Antibody Fv design against the exodeoxyribonuclease VII large subunit

The site posed a mixed chemical problem: aromatic and aliphatic side chains lay along a sheet, bordered by polar loops and arginines that are costly to strip of water. It belonged to the exodeoxyribonuclease VII large subunit of Gammaproteobacteria, possibly represented here by a single domain.

Target sequence: MWISGEISNFTQPASGHWYFTLKDDTAQVRCAMFRNSNRRVTFRPQHGQQVLVRANITLYEPRGDYQIIVESMQPAGEGAFAAEV

Starting Fv: VH: DVQLQESGPSLVKPSQTLSLTCSVTGDSITNDAWSWIRKFPGNRLEYMGYVIGGGFINYNPSLKSRISITRDTSKNQYYLDLNSVTTEDTATYYCANDLPYYWGQGTLVTVSA VL: DIVLTQSPATLSVTPGNSVSLSCRASQSVGDDLHWYQQKSHESPRLLIKAASTRLSGIPSRFSGSGSGTDFTLSINSVETEDFGMYFCQQDNIFLNTFGGGTKLEIK

Modelled complex:
Amino acid sequence: MWISGEISNFTQPASGHWYFTLKDDTAQVRCAMFRNSNRRVTFRPQHGQQVLVRANITLYEPRGDYQIIVESMQPAGEGAFAAEV
Amino acid sequence: DVQLQESGPSLVKPSQTLSLTCSVTGDSITNDAWSWIRKFPGNRLEYMGYVIGGGFINYNPSLKSRISITRDTSKNQYYLDLNSVTTEDTATYYCANDLPYYWGQGTLVTVSA
Amino acid sequence: DIVLTQSPATLSVTPGNSVSLSCRASQSVGDDLHWYQQKSHESPRLLIKAASTRLSGIPSRFSGSGSGTDFTLSINSVETEDFGMYFCQQDNIFLNTFGGGTKLEIK
Repeated sequence: MWISGEISNFTQPASGHWYFTLKDDTAQVRCAMFRNSNRRVTFRPQHGQQVLVRANITLYEPRGDYQIIVESMQPAGEGAFAAEV
Repeated sequence: DVQLQESGPSLVKPSQTLSLTCSVTGDSITNDAWSWIRKFPGNRLEYMGYVIGGGFINYNPSLKSRISITRDTSKNQYYLDLNSVTTEDTATYYCANDLPYYWGQGTLVTVSA
Repeated sequence: DIVLTQSPATLSVTPGNSVSLSCRASQSVGDDLHWYQQKSHESPRLLIKAASTRLSGIPSRFSGSGSGTDFTLSINSVETEDFGMYFCQQDNIFLNTFGGGTKLEIK
């Protein structure tokens, strides 16, 4: 599944796994992108950056909270259009 | 300089909830992942789950129906609740950071009638 | 779940000799394999991260190698303070899992 949004609360612990919130106008979701997947990302994600991610959704019921595991990430703005060219 | 210290009861009765606190000093818990790991009699280690300072959580699937890991950033503490314990939950419980590099001293929790 | 199989379960060695401890993963973990030492009545101590990166303060007689599914911790010229339990651990794919351990003991 592909999801676009703005990165916030980016954290990279010593293990090298990435943790962040992905948000848009209506919703936000907590994300992890593990080291094995994030090695293929060619840029450093930053707070405020628009991205497009491919992910699997994981529910943590009964709290009703959603979390996703991100498998790939690319810039959504200029970087996304550049990749099409 | 990062130090982790477990606290909580050393004896819990079957069917009750095991509740532990990890107090972290030397760094803010908002900056890392914070885990619970236990060591059974016989030296088997089991990773129980973790919480990120920003709130992302992940649990061992074998414990998912019984486990809760939460945090209080204002106290710089994080917590383990393990519901419906049995004697098989007797273990030394460690709090630890990401990877982990830092471990608490461990606390033995015995589940016994 | 990724299962880590450590062998041998117990390794008896005379101090001064060299040993190798094996960790085999049920599927590839890349280089996301870490080695811990735990002595009696102590918490585990990280020795090697990411298959081969020795932590600051860990003696150079410890080294790690391997990738994918087969990993080795080598101890060149074992010293008396090296006896204890050794665990491998992976964090490539959650659940983070530990191997069953190898007990290193005096022969």

All structures, and every gain, loss or lack of change in affinity, were computational estimates rather than measurements. HC and LC mark the binder's heavy and light chains, numbered sequentially rather than by an antibody scheme; residues without a chain label belong to the target. Each mutant was built on, and compared with, the best design so far, called the template.

1. The first mutant was HC p.Asp32Ser + HC p.Tyr101Trp. In CDR-H1, HC Asp32 had grazed Pro13, while HC Tyr101 in CDR-H3 had rested on Ala14. Predicted affinity decreased, and the starting design remained the template. The tryptophan still covered Ala14, but HC Asp98 moved against that residue and lost its packing and side-chain hydrogen bond with Ser15. Either substitution could have disturbed this polar contact.

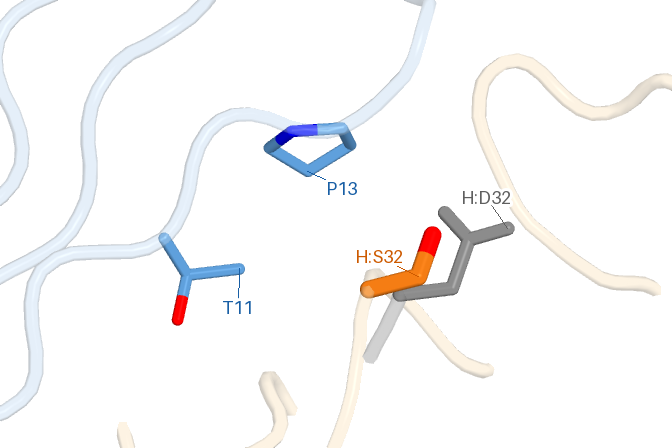
HC p.Asp32Ser beside Thr11 and Pro13, with the old side chain gray, the new one orange and target residues blue. Throughout, dashed lines are the polar contacts of just the one model drawn; a bond that most other predictions lack is treated as absent in the text.

2. LC p.Ile93Asn + LC p.Phe94Ala altered CDR-L3, where the isoleucine had lacked a steady partner and the phenylalanine had only brushed Phe34. Predicted affinity increased, making this the template. Both new residues packed against Phe34, and LC Asn93 hydrogen-bonded to Asn36. LC Asp91 also added a hydrogen bond to His17, and HC Leu99 reached Ser15. Less bulk and a new amide may together have let the loop settle closer.

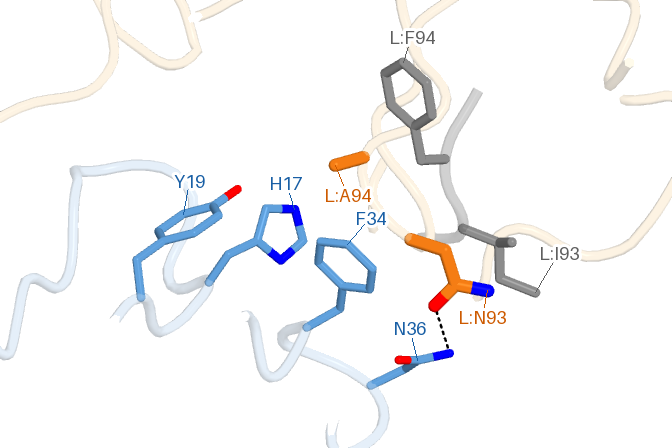
LC p.Ile93Asn + LC p.Phe94Ala with His17, Tyr19, Phe34 and Asn36.

3. HC p.Ile52Leu + HC p.Phe56Ser changed CDR-H2. The isoleucine had touched Tyr19, and the phenylalanine had lain across Tyr19, Arg30, Cys31, Ala32, Gln67 and Ile69. A large decrease in predicted affinity left the template unchanged. The complex could not be modelled reliably, so new contacts were unknown. Losing the ring's broad cover of the sheet was the likeliest cause, although the leucine was not tested alone.

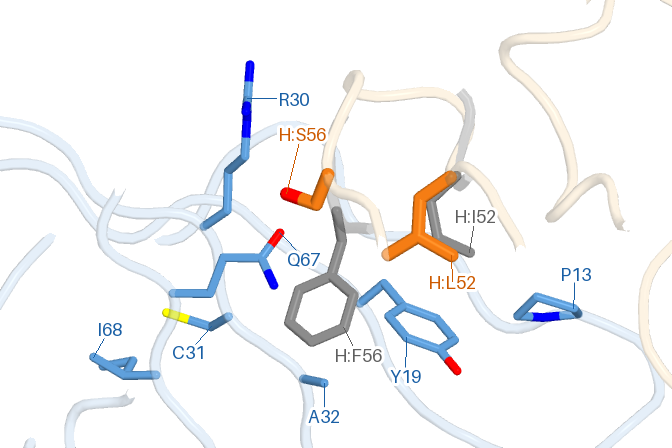
HC p.Ile52Leu + HC p.Phe56Ser laid onto the template's pose, near Tyr19, Arg30, Ala32 and Gln67.

4. HC p.Gly54Thr + LC p.Asp32Ser replaced a CDR-H2 glycine that had skimmed Arg30 and a CDR-L1 aspartate that had formed a salt bridge with Arg35. The pair increased predicted affinity and was carried forward. HC Thr54 hydrogen-bonded to Arg30 through its backbone, and LC Ser32 held Arg35 by a hydrogen bond. A neutral partner apparently sufficed there, perhaps because LC Asp31 still supplied a countercharge.

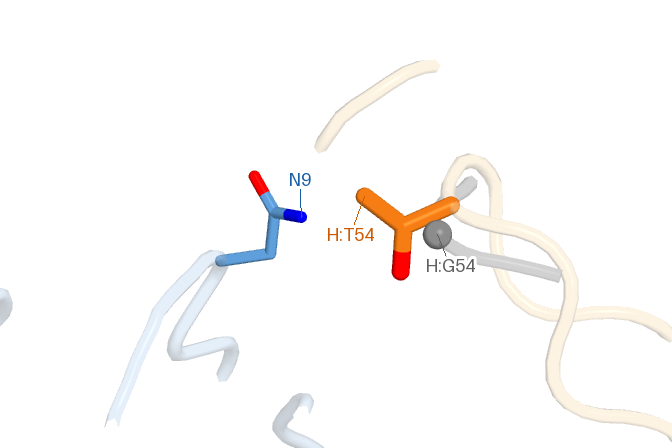
HC p.Gly54Thr beside Asn9.

5. LC p.Asn92Tyr exchanged a CDR-L3 residue that had hydrogen-bonded to Asn36. Predicted affinity was essentially unchanged, and the template kept its asparagine. The tyrosine also bonded to Asn36 and added packing against it, which suggested that covering more of this polar residue offered little.

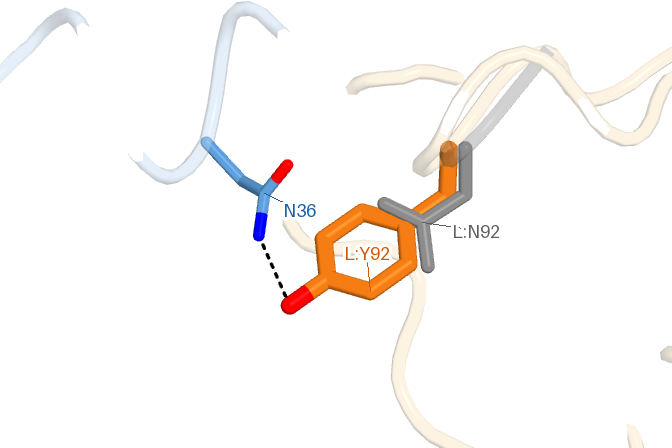
LC p.Asn92Tyr beside Asn36.

6. HC p.Phe56Tyr + LC p.Asp91Leu involved the ring lying on the sheet and the CDR-L3 aspartate that had bonded to His17 through both backbone and side chain. Predicted affinity decreased sharply, and neither was kept. The tyrosine retained most ring contacts but lost Ile69. The leucine touched Ser15 and kept only the backbone bond to His17, while LC Asp31 and LC Ser32 both released Arg35. Burying a hydroxyl, removing a hydrogen-bond acceptor, or both could have been responsible.

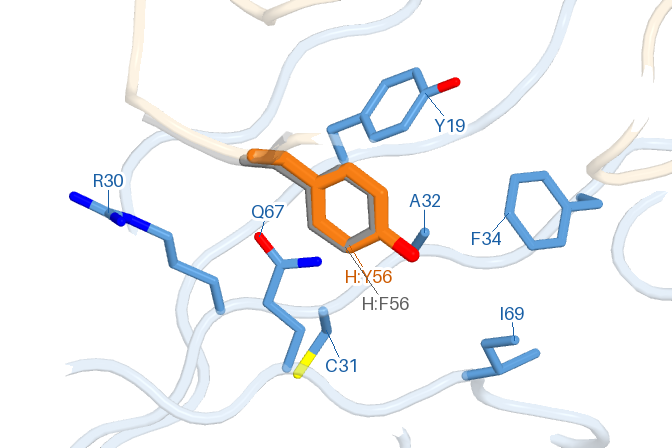
HC p.Phe56Tyr among Tyr19, Arg30, Ala32, Phe34, Gln67 and Ile69.

7. HC p.Asn58Glu + HC p.Asp98Thr paired a CDR-H2 position lacking steady contacts with the CDR-H3 aspartate, which had packed against Pro13 and Ser15 and bonded to the Ser15 hydroxyl and the backbone of Ala14 and Ser15. The mutant was dropped after a large decrease in predicted affinity. The threonine merely grazed Ser15, the glutamate brushed Gln67, and HC Thr54 lost its bond to Arg30. Threonine probably could not replace a carboxylate accepting several hydrogen bonds, though the glutamate may have contributed.

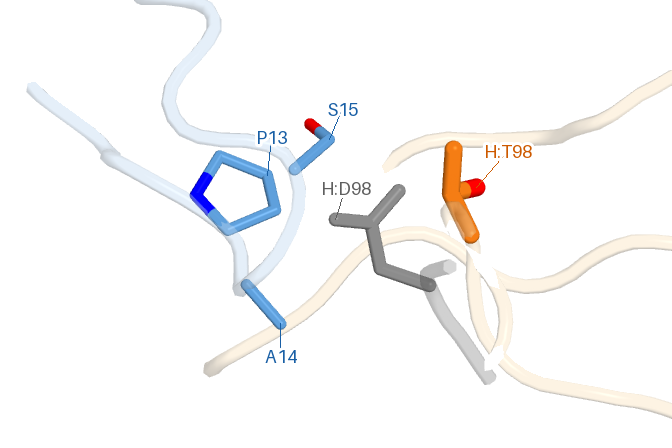
HC p.Asp98Thr with Pro13, Ala14 and Ser15.

8. In HC p.Asp32Ser + LC p.Ala94Val, the aspartate had lightly touched Thr11 and Pro13, and the alanine had sat against Phe34. Predicted affinity decreased steeply, so the template stood. Valine still met Phe34, while serine had no steady partner. HC Asp98 lost its side-chain bond to Ser15, as in mutant 1, hinting that HC Asp32 helped position it. The branched valine may also have crowded CDR-L3.

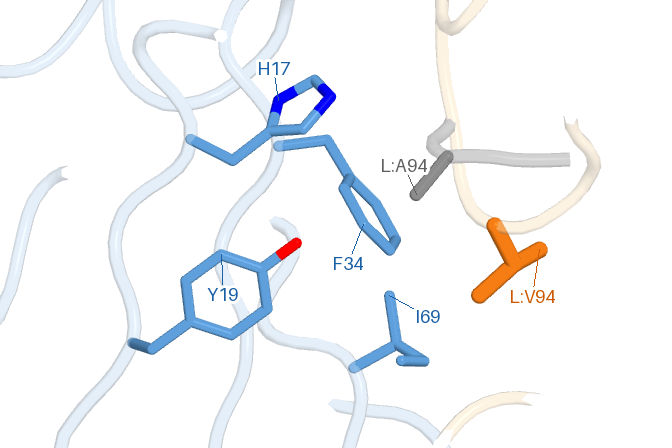
LC p.Ala94Val with His17, Tyr19, Phe34 and Ile69.

9. HC p.Thr54Leu + HC p.Gly55Gln changed adjacent CDR-H2 residues. The threonine's backbone had bonded to Arg30, and the glycine had skimmed Arg30 and Gln67. Together they greatly decreased predicted affinity and were discarded. The pose shifted: leucine found no stable contact, glutamine only brushed Arg30, HC Phe56 left Cys31, and HC Tyr101 left Ala14. The loop may have needed smaller residues or glycine's backbone freedom.

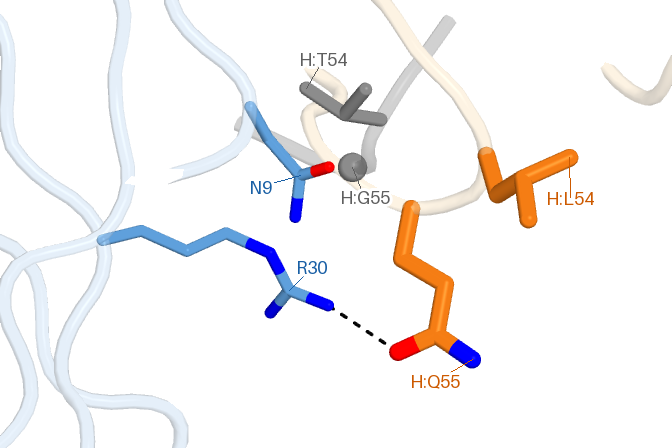
HC p.Thr54Leu + HC p.Gly55Gln near Asn9 and Arg30.

10. HC p.Asn58Ser + LC p.Ala94Pro replaced an asparagine without a steady partner and the alanine against Phe34. Predicted affinity decreased, and the template was retained. Serine likewise found no partner, and proline kept the Phe34 contact, but LC Asn93 lost its bond to Asn36. Proline's constrained backbone plausibly misaligned its neighbour, although its effect was not isolated.

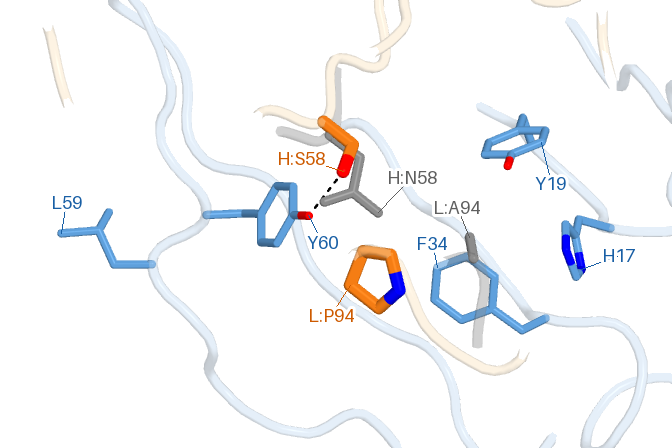
HC p.Asn58Ser + LC p.Ala94Pro with His17, Tyr19, Phe34, Leu59 and Tyr60.

11. In LC p.Asp31Ser + LC p.Ala94Val, the CDR-L1 aspartate had formed salt bridges with Arg35 and Arg39 on the helix, and the alanine had touched Phe34. There was a large decrease in predicted affinity, and the pair was set aside. Serine held neither arginine, valine stayed on Phe34, and the bonds from HC Thr54 to Arg30 and LC Asn93 to Asn36 disappeared. Lost charge pairing was a likely cost, but the valine, shared with mutant 8, could also have mattered.

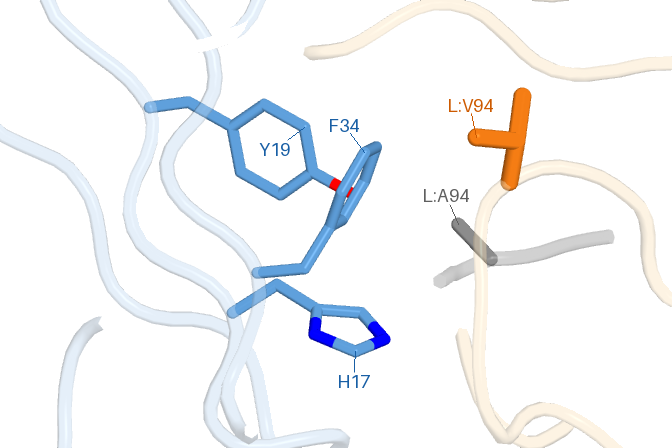
LC p.Ala94Val with His17, Tyr19 and Phe34.

12. HC p.Ile52Ala shortened a CDR-H2 side chain that had packed against Tyr19. Predicted affinity increased, and the mutant became the template. Alanine still touched Tyr19, HC Thr54 now joined it there, and HC Phe56 reached Phe34. This lone substitution seemed to make room for its neighbours to fit the aromatic surface.

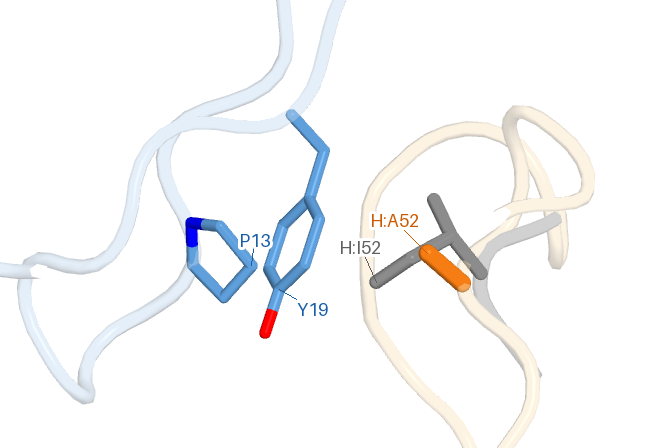
HC p.Ile52Ala beside Pro13 and Tyr19.

13. HC p.Gly55Trp + HC p.Phe56Trp enlarged the glycine near Arg30 and Gln67 and the ring that had covered Tyr19, Arg30, Cys31, Ala32, Phe34 and Gln67. Predicted affinity decreased greatly, leaving the template in place. HC Trp55 lay against Arg30, while HC Trp56 traded Arg30 and Phe34 for Ile68 and Ile69. HC Thr54 lost its hold on Tyr19 and Arg30, suggesting that two indoles overfilled the space.

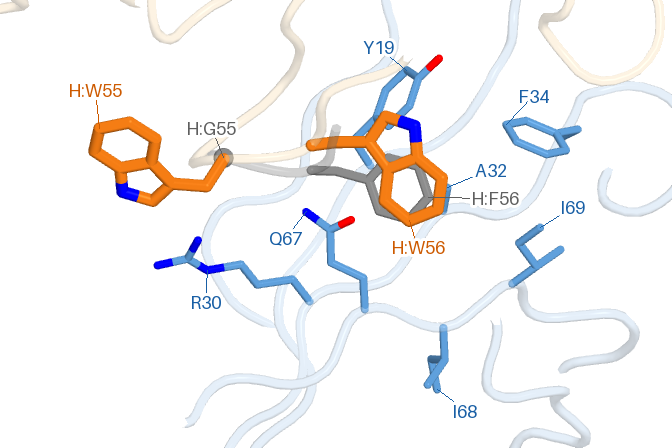
HC p.Gly55Trp + HC p.Phe56Trp among Tyr19, Arg30, Phe34, Gln67, Ile68 and Ile69.

14. HC p.Asp98Leu + LC p.Ala94Thr replaced the aspartate that had touched Pro13 and bonded to Ser15, along with the alanine on Phe34. A decrease in predicted affinity followed, and neither was adopted. Leucine packed against Ser15 and Tyr19 without hydrogen bonds, threonine scarcely reached Phe34, and HC Phe56 lost that residue. The new nonpolar contact apparently did not repay these losses.

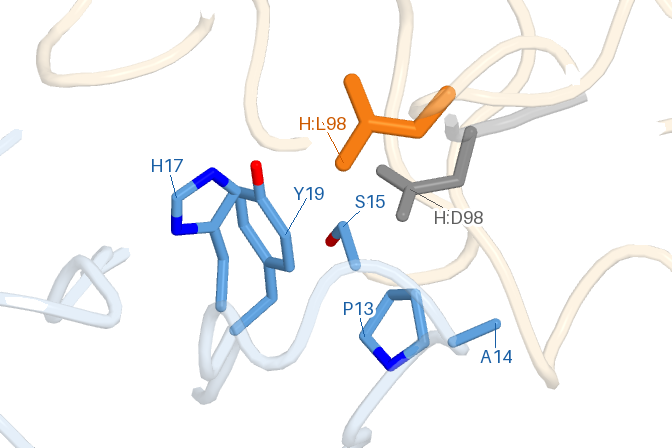
HC p.Asp98Leu with Pro13, Ala14, Ser15, His17 and Tyr19.

15. HC p.Asn58Ala trimmed the CDR-H2 asparagine that had made no lasting contact. Predicted affinity stayed about level, and the template was not replaced. Alanine made no steady contact either, consistent with a dispensable amide, and HC Phe56 lost Phe34 without evident cost.

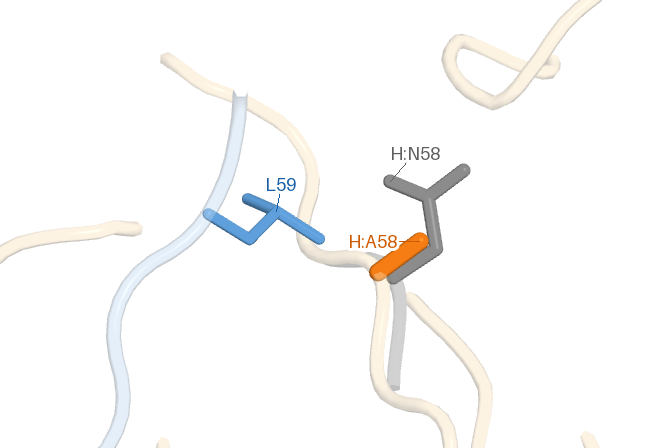
HC p.Asn58Ala beside Leu59.

The best design was mutant 12, carrying HC p.Ile52Ala + HC p.Gly54Thr + LC p.Asp32Ser + LC p.Ile93Asn + LC p.Phe94Ala. Its predicted affinity was greatly increased over the start, and its interface was modelled with confidence.

Final Fv: VH: DVQLQESGPSLVKPSQTLSLTCSVTGDSITNDAWSWIRKFPGNRLEYMGYVAGTGFINYNPSLKSRISITRDTSKNQYYLDLNSVTTEDTATYYCANDLPYYWGQGTLVTVSA VL: DIVLTQSPATLSVTPGNSVSLSCRASQSVGDSLHWYQQKSHESPRLLIKAASTRLSGIPSRFSGSGSGTDFTLSINSVETEDFGMYFCQQDNNALNTFGGGTKLEIK

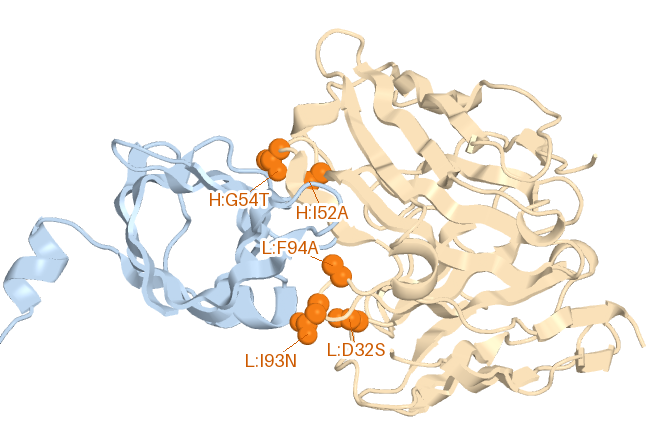
The final complex, with the target pale blue, the binder pale orange and side chains differing from the start as orange spheres.

The predictions favored a binder with phenylalanine at HC 56 lying across the sheet, supported by compact neighbours: alanine at HC 52, threonine at HC 54 and glycine at HC 55. HC Tyr50 on Tyr19, and HC Ile57 and HC Tyr59 on Tyr60, completed that surface but were never varied. Around it, they favored aspartates at HC 98 for the Ser15 loop, LC 91 for His17 and LC 31 for Arg35 and Arg39, with LC Asn93 and LC Ala94 fitting the Phe34 and Asn36 patch. Because most substitutions came in pairs, these preferences were largely inferred, and only the gain from HC Ala52 was isolated. The predictions argued against replacing those three aspartates or HC Phe56, adding bulk at HC 54 and HC 55, and placing anything larger than alanine at LC 94.